The target was a HigA2-like helix-turn-helix domain-containing protein from Pseudomonas, possibly represented here by a single domain. The site spanned its N-terminal loop and several helices, with hydrophobic side chains bordered by charged ones. The binder was a 114-residue nanobody, numbered sequentially rather than by an antibody scheme. All structures were modelled, and every statement about binding is a prediction from those modelled interfaces, not a measurement.

Target sequence: MSLNQEFESVWDAIEPTAGAASVMKIRYMIMSAMIKKCRAFKVSRSVASKTLNIDILRYDQLLAGDIASFNIDELVELSLRIGLNVHVEVLGA

Starting nanobody: QVQLQESGGGLVQAGGSLRLSCAASGSTVSDAAMGWYRQAPGKQREFVAISYEEVTFYAGSVKGRFTISRDNAKNTVYLQMNSLEPEDTAVYYCNVIKNNRMYWGQGTQVTVSA

Modelled complex:
Amino acid sequence: MSLNQEFESVWDAIEPTAGAASVMKIRYMIMSAMIKKCRAFKVSRSVASKTLNIDILRYDQLLAGDIASFNIDELVELSLRIGLNVHVEVLGA
Amino acid sequence: QVQLQESGGGLVQAGGSLRLSCAASGSTVSDAAMGWYRQAPGKQREFVAISYEEVTFYAGSVKGRFTISRDNAKNTVYLQMNSLEPEDTAVYYCNVIKNNRMYWGQGTQVTVSA
Repeated sequence: MSLNQEFESVWDAIEPTAGAASVMKIRYMIMSAMIKKCRAFKVSRSVASKTLNIDILRYDQLLAGDIASFNIDELVELSLRIGLNVHVEVLGA
Repeated sequence: QVQLQESGGGLVQAGGSLRLSCAASGSTVSDAAMGWYRQAPGKQREFVAISYEEVTFYAGSVKGRFTISRDNAKNTVYLQMNSLEPEDTAVYYCNVIKNNRMYWGQGTQVTVSA
């Protein structure tokens, strides 16, 4: 039988610290949106990788959802190249 | 409630491959995170891999050798394990995270001989 423990998010369940989980939440949000947008374009891998200004291997990593290979800096930069608008709000506890 | 049934474990020589499967029942899991943890004798259970919507995430020790995939129509997650090493020997547990709760299978033994 499963051991049930409640978590705030998938990333809080997996990551050892709240800080690491917070970073993964941001990476997940940007990357998920990017993958969905790239799939909606219906263009070749070559065209998509050129639009993002990354090589084909890096593009394949993105489409595979390889979240650990992309930091927030890169995800923000790449998202702009495909027309995504990343805005950040910082709220108090 | 989510029930999980693992299969595909066994004995394999170093350098070999195995494919683990985990079928979920009792609830749809298409919107859930599905993945794998493992526990070697005398060690704590450790994260291996997870598939969550568009994204996959791997423990560093298995990245490049293991591939997680899922078939939402069958409520099933898979773990393709290549280039197996003796250090991969463990009980592998299927895991689902749904509605902020973790669900676990009973585990399947993977043994990698030198």

Initially, the binder's CDR2 lay across target Trp11, Tyr28, Met31 and Ile67, while CDR3 met target Glu6, Phe7, Val10 and Ala13. The framework reached target Ile14, Asp66 and Ser69. Each design was made from, and compared with, the best so far, called the current lead.

## Design 1: Glu54→Tyr and Met102→Arg

Binder Glu54, in CDR2, had touched target Ile35 and Lys36 and formed a salt bridge with Arg39. Binder Met102, in CDR3, had rested against target Phe7 and Ala13. Computed binding went up, and this design became the current lead.

Tyr54 gave up the salt bridge but lay against target Ser32, Ile35 and Arg39. Arg102 kept the methionine's contacts and added a hydrogen bond to the backbone of target Ala13. Either the broad ring or the new bond could have helped, as their effects were not separated.

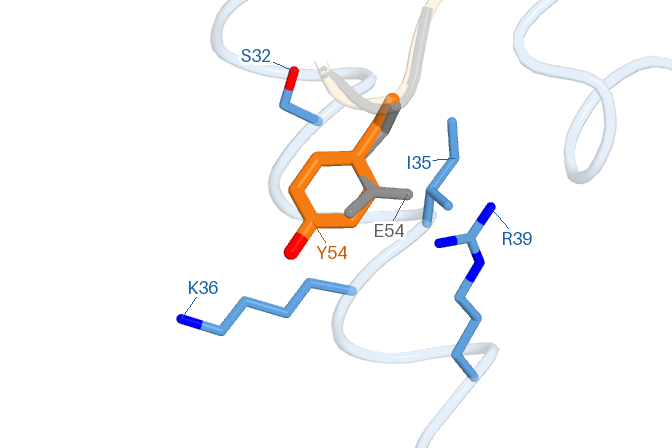
Glu54→Tyr beside target Ser32, Ile35, Lys36 and Arg39, with the old side chain gray, the new one orange and target residues blue. The close-ups each come from a single predicted structure, whose polar contacts are dashed; the text goes by what most predictions agree on, which may be fewer bonds.

## Design 2: Tyr54→Arg

The binder's tyrosine had covered target Ser32, Ile35 and Arg39. With arginine there, the nanobody was less likely to bind, by the model, and Tyr54 stayed.

Arg54 touched only target Ile35. It probably suffered both from losing the ring's surface and from bringing a positive charge near target Lys36 and Arg39.

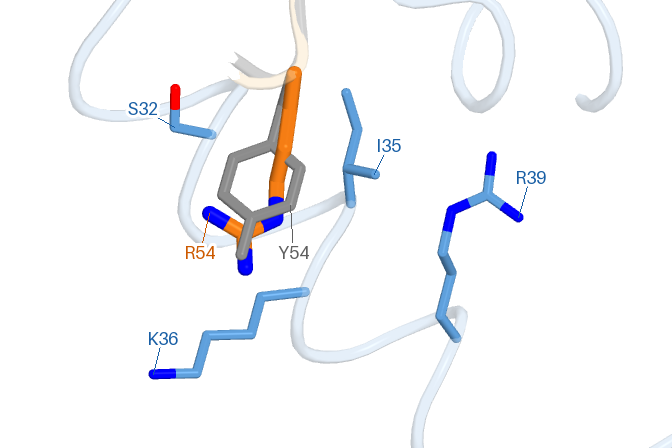
Tyr54→Arg with target Ser32, Ile35, Lys36 and Arg39.

## Design 3: Asn100→Leu

Binder Asn100, in CDR3, had contacted target Phe7, and the two backbones shared a hydrogen bond. The mutation raised computed binding and was carried forward.

Leu100 extended along target Gln5, Phe7, Glu8 and Ser9, and its backbone bonded to that of Glu6 as well as Phe7. The nonpolar side chain probably buried more of the target's N-terminal loop and helped the two main chains align.

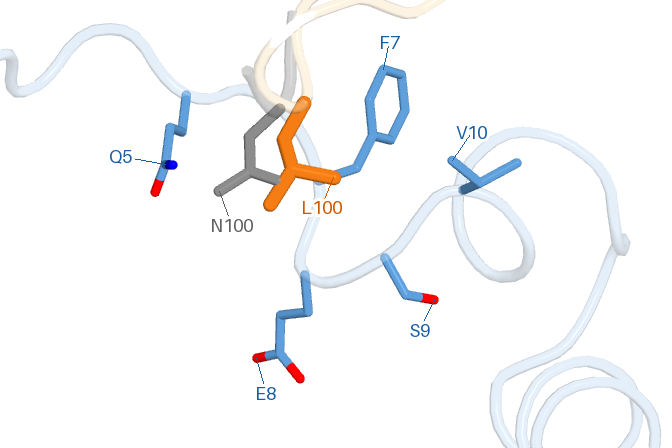
Asn100→Leu with target Gln5, Phe7, Glu8, Ser9 and Val10.

## Design 4: Thr56→Leu and Arg102→Gln

Binder Thr56, in CDR2, had made main-chain hydrogen bonds with target Gly65 and Ile67. Binder Arg102 had touched target Phe7 and Ala13, bonding to the Ala13 backbone and, through its own backbone, to Glu6. Computed binding went down, so neither mutation was kept.

Leu56 preserved the main-chain bonds, but Gln102 retained only the Phe7 contact, and binder Ile97 lost touch with target Ala13. A new salt bridge between binder Arg101 and target Glu6 apparently did not compensate. The losses pointed to the shorter side chain at 102, although a cost from Leu56 could not be excluded.

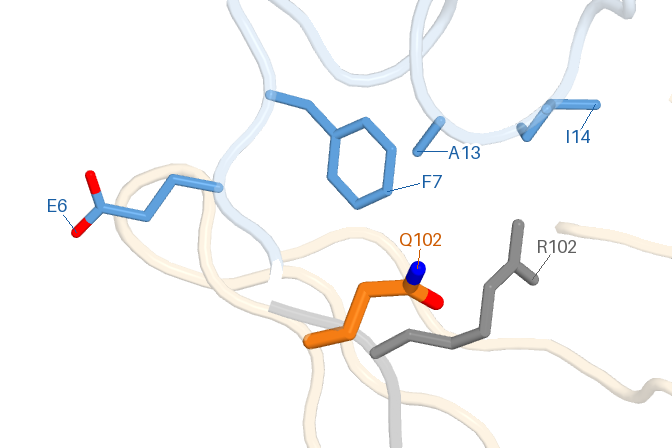
Arg102→Gln with target Glu6, Phe7, Ala13 and Ile14.

## Design 5: Val55→Gly

Binder Val55, in CDR2, had sat among target Trp11, Tyr28, Met31, Gly65 and Ile67. This design was far less likely to bind, by the model, and was discarded.

The complex could not be modelled reliably, so no new contacts could be assigned. Removing the side chain presumably left a hydrophobic pocket empty, and glycine's flexibility may also have loosened the neighbouring backbone bonds.

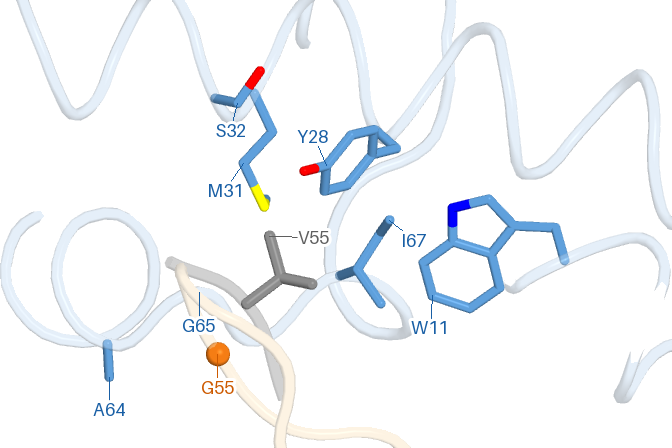
Val55→Gly with target Trp11, Tyr28, Met31, Ser32, Ala64, Gly65 and Ile67.

## Design 6: Leu100→Asn and Arg102→Glu

Binder Leu100 had lined the target's N-terminal loop, while Arg102 had engaged target Glu6, Phe7 and Ala13. Computed binding fell sharply, leaving the current lead in place.

Asn100 lost target Gln5, Glu8 and Ser9, and Glu102 touched only Phe7. Contacts from binder Phe57 to target Glu15 and from binder Ile97 to target Ala13 also disappeared. The reversal of design 3 probably explained part of the fall. Glutamate may have added to it, since it cannot donate a side-chain hydrogen bond to the Ala13 backbone and brought negative charge toward an acidic loop.

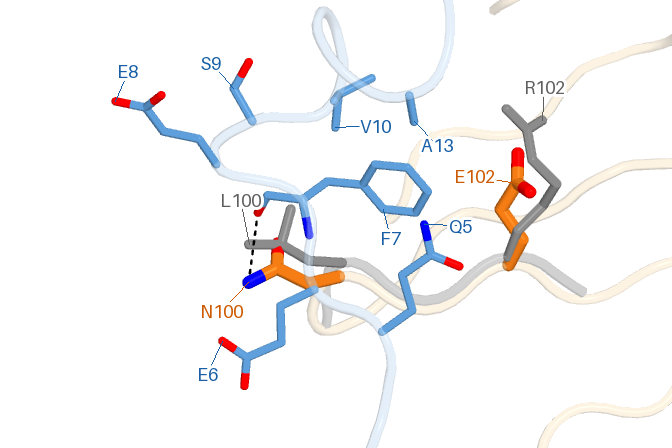
Leu100→Asn and Arg102→Glu with target Gln5 through Val10 and Ala13.

## Design 7: Tyr54→Glu and Leu100→Trp

Binder Tyr54 had lain against target Ser32, Ile35 and Arg39, and Leu100 against Gln5, Phe7, Glu8 and Ser9. The pair of mutations made the nanobody much less likely to bind, by the model, and was dropped.

Glu54 touched target Ile35 and Lys36 without recovering its original salt bridge. Trp100, despite its size, lost target Gln5 and the backbone bond to Glu6, suggesting that its rigid rings fitted the loop poorly. Both positions may have contributed.

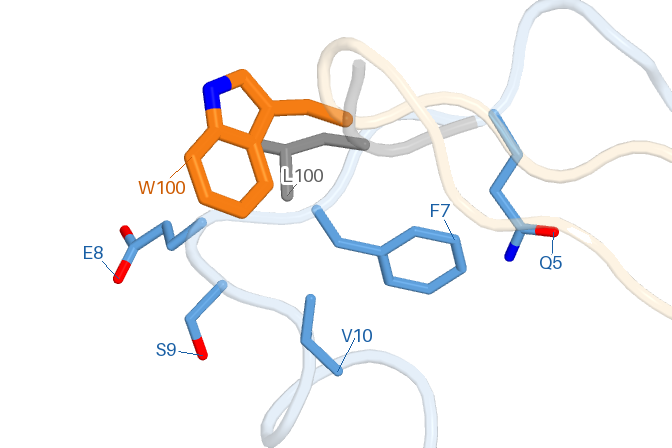
Leu100→Trp with target Gln5, Phe7, Glu8, Ser9 and Val10.

## Design 8: Thr56→Ile and Tyr58→Glu

Both mutations lay in the binder's CDR2, where Thr56 had bonded through its backbone to target Gly65 and Ile67 and Tyr58 had made no lasting contact. Computed binding rose, making this the current lead.

Ile56 kept the same bonds, Glu58 remained unengaged, and binder Lys63 lost its hydrogen bond to target Ser69. These contacts did not explain the gain. Isoleucine shares threonine's β-branching, which suits an extended backbone, but neither mutation was tested alone.

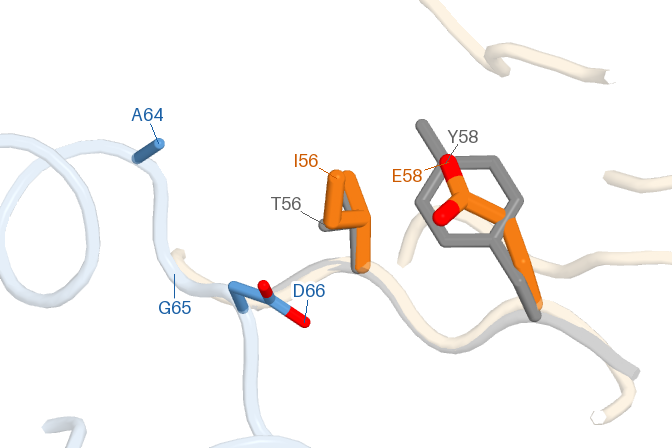
Thr56→Ile and Tyr58→Glu with target Ala64, Gly65 and Asp66.

## Design 9: Ala32→Ser

Binder Ala32, in CDR1, had no persistent contact with the target. Computed binding was essentially unchanged, and the alanine was retained. Serine made no steady contact either, so its hydroxyl apparently found no partner on the target.

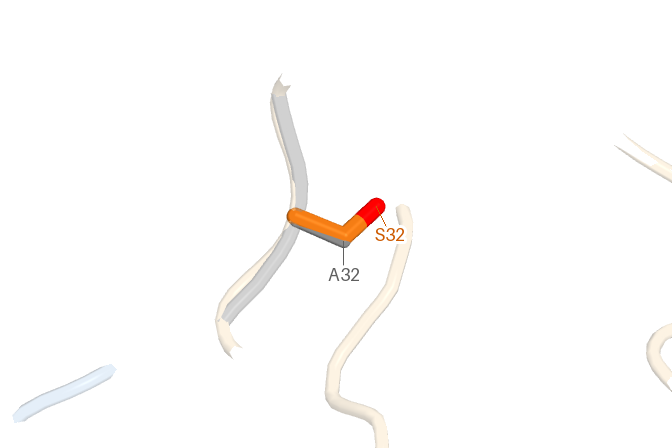
Ala32→Ser, with no target residue close enough to draw.

## Design 10: Asn99→Asp

Binder Asn99, in CDR3, had only grazed target Gln5. The design was about as likely to bind as the current lead, by the model, and did not replace it. Asp99 made the same glancing contact, probably too peripheral for the added charge to matter.

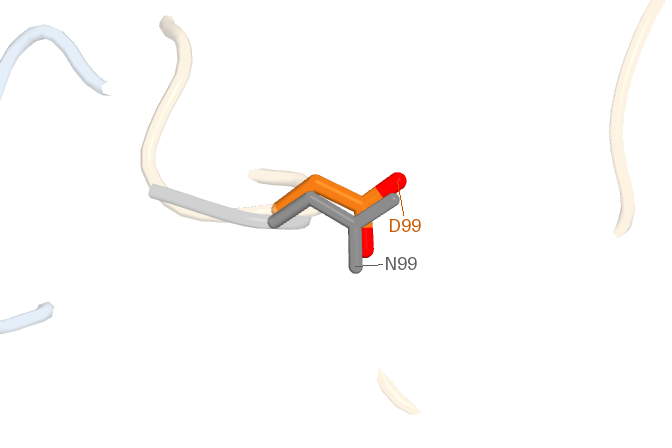
Asn99→Asp, with no target residue near enough to show.

## Design 11: Leu100→Asp and Arg102→Gly

Binder Leu100 and Arg102 had together held target Gln5 through Ser9 and Ala13. Computed binding dropped steeply, and both mutations were rejected.

Asp100 kept only its contact and backbone bond with target Phe7. Gly102 formed a main-chain bond with target Gln5 but lost all the arginine's interactions, and binder Arg101 left target Asn4. The likely cause was lost side-chain surface at both positions, perhaps compounded by placing aspartate near target Glu6 and Glu8.

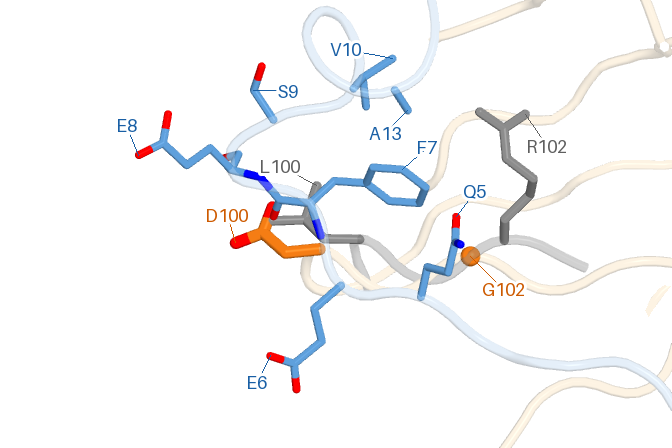
Leu100→Asp and Arg102→Gly with target Gln5 through Val10 and Ala13.

## Design 12: Thr28→Ser and Ser30→Glu

Neither of these binder CDR1 residues had been in steady contact with the target. Computed binding stayed about level, and the current lead stood. The replacements were equally unengaged, consistent with this stretch lying outside the interface.

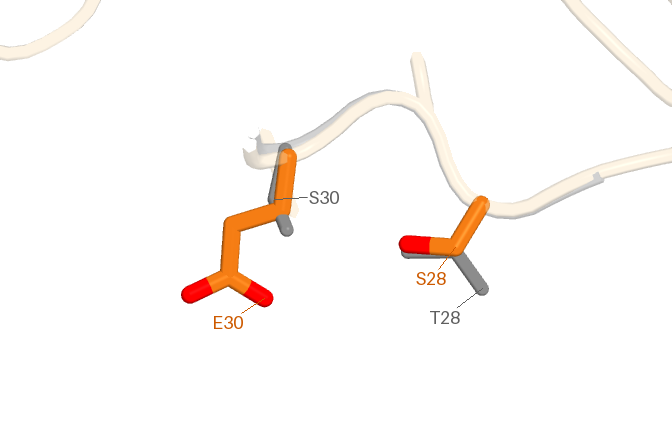
Thr28→Ser and Ser30→Glu, with no target residue within drawing range.

## Design 13: Ser30→Glu

Binder Ser30, which had no stable target contact, was mutated on its own. By the model, the nanobody was no more or less likely to bind, and serine stayed. Glu30 gained no contact, and comparison with design 12 suggested that Thr28→Ser had also been neutral.

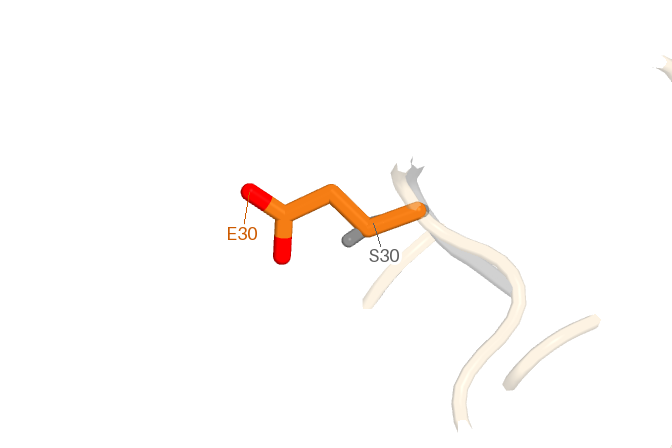
Ser30→Glu, with no target residue close enough to draw.

## Design 14: Ile56→Tyr and Leu100→Phe

Binder Ile56 had paired its backbone with target Gly65 and Ile67, and Leu100 with Glu6 and Phe7. Computed binding declined, so the current lead was kept.

Tyr56 preserved its bonds and added contacts with target Ala64, Gly65 and Asp66. Phe100, however, lost target Gln5, Ser9 and the bond to Glu6. Nearby, binder Ile97 lost target Ala13, Arg101 lost Asn4, and Arg102 lost its bond to Glu6. As with tryptophan, a ring at 100 seemed to unsettle CDR3, though the effect of Tyr56 was not isolated.

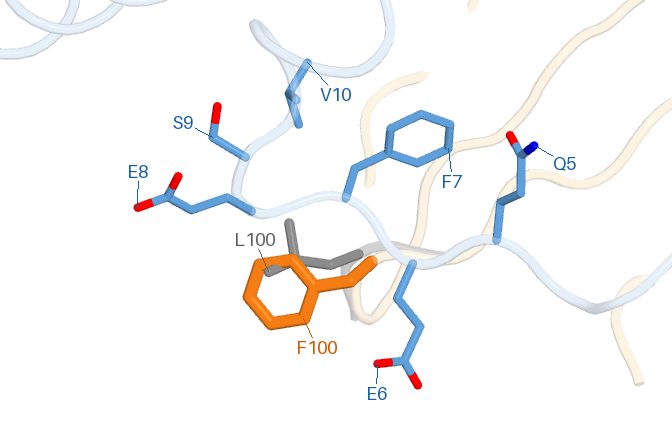
Leu100→Phe with target Gln5 through Val10.

## Design 15: Val29→Leu and Asn99→Asp

Binder Val29, in CDR1, had no regular contact with the target, and Asn99 had just brushed target Gln5. Computed binding hardly moved, and neither mutation was adopted. Leu29 gained no contact and Asp99 again skimmed Gln5, so the interface appeared indifferent to both.

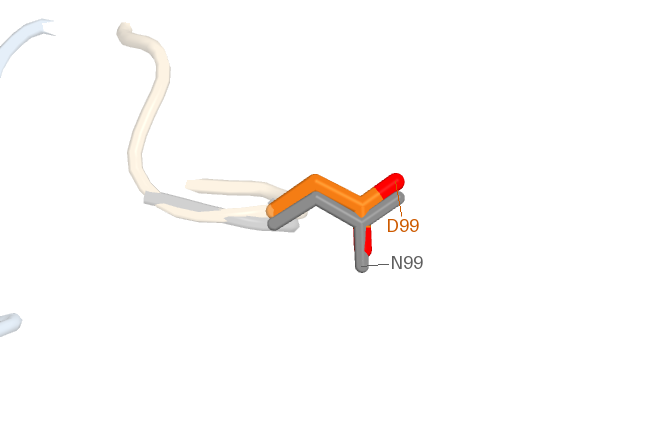
Asn99→Asp, with no target residue near enough to show.

## Design 16: Val29→Leu

Binder Val29, which had not engaged the target, was mutated alone. The model rated this design about as likely to bind as the current lead, which was retained. Leu29 also made no lasting contact, its extra carbon presumably too remote to matter.

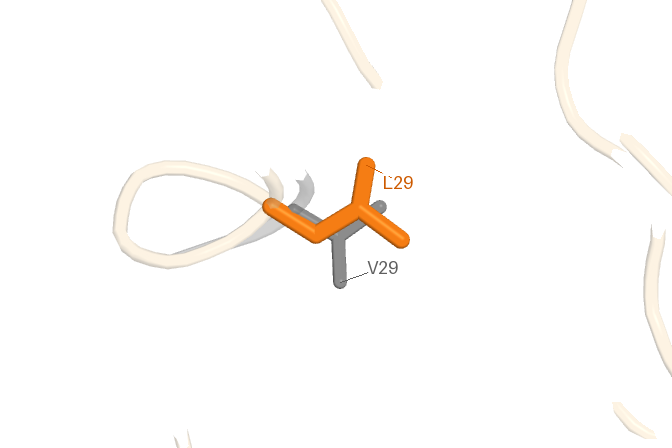
Val29→Leu, with no target residue within drawing range.

## The final design and what the target favors

Design 8 was the best overall, carrying Glu54→Tyr, Thr56→Ile, Tyr58→Glu, Asn100→Leu and Met102→Arg. By the model, it was far more likely to bind than the starting nanobody, and its interface was predicted with confidence.

Final nanobody: QVQLQESGGGLVQAGGSLRLSCAASGSTVSDAAMGWYRQAPGKQREFVAISYEYVIFEAGSVKGRFTISRDNAKNTVYLQMNSLEPEDTAVYYCNVIKNLRRYWGQGTQVTVSA

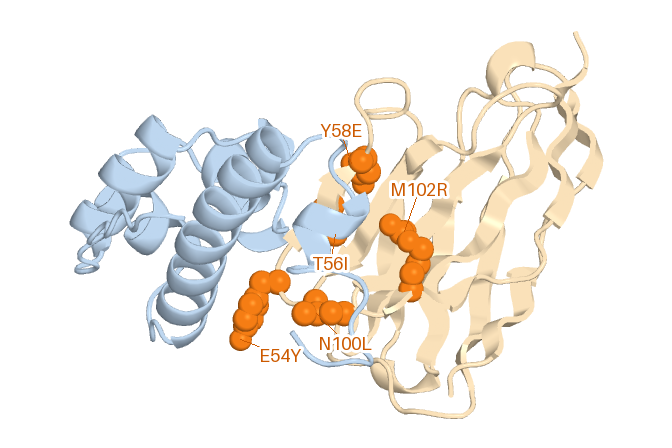
The final complex, with the target pale blue, the binder pale orange and side chains that differ from the start as orange spheres.

In CDR2, the predictions favored a hydrophobic side chain at binder position 55, where valine sat among target Trp11, Tyr28, Met31 and Ile67. Position 54 did best with tyrosine against target Ile35 and Arg39. Position 56 supplied backbone bonds to target Gly65 and Ile67 with every residue tried, and isoleucine was favored only in combination with Glu58. Binder Phe47, Ile50, Tyr52 and Phe57 covered hydrophobic surface around target Val10, Trp11 and Ile14, and Lys63 paired with target Asp66, but none was varied.

In CDR3, the predictions favored leucine at 100, aliphatic and sized to follow the target's N-terminal loop. They also leaned toward arginine at 102, a long hydrogen-bond donor spanning target Phe7 and the Ala13 backbone, although that position was never changed alone. Mutations at binder positions 28, 29, 30, 32 and 99 made little difference. The clearest things to avoid were glycine at 55 and arginine at 54. Designs with polar or aromatic residues at 100, or shorter or acidic ones at 102, also had lower computed binding, mostly on the evidence of paired mutations.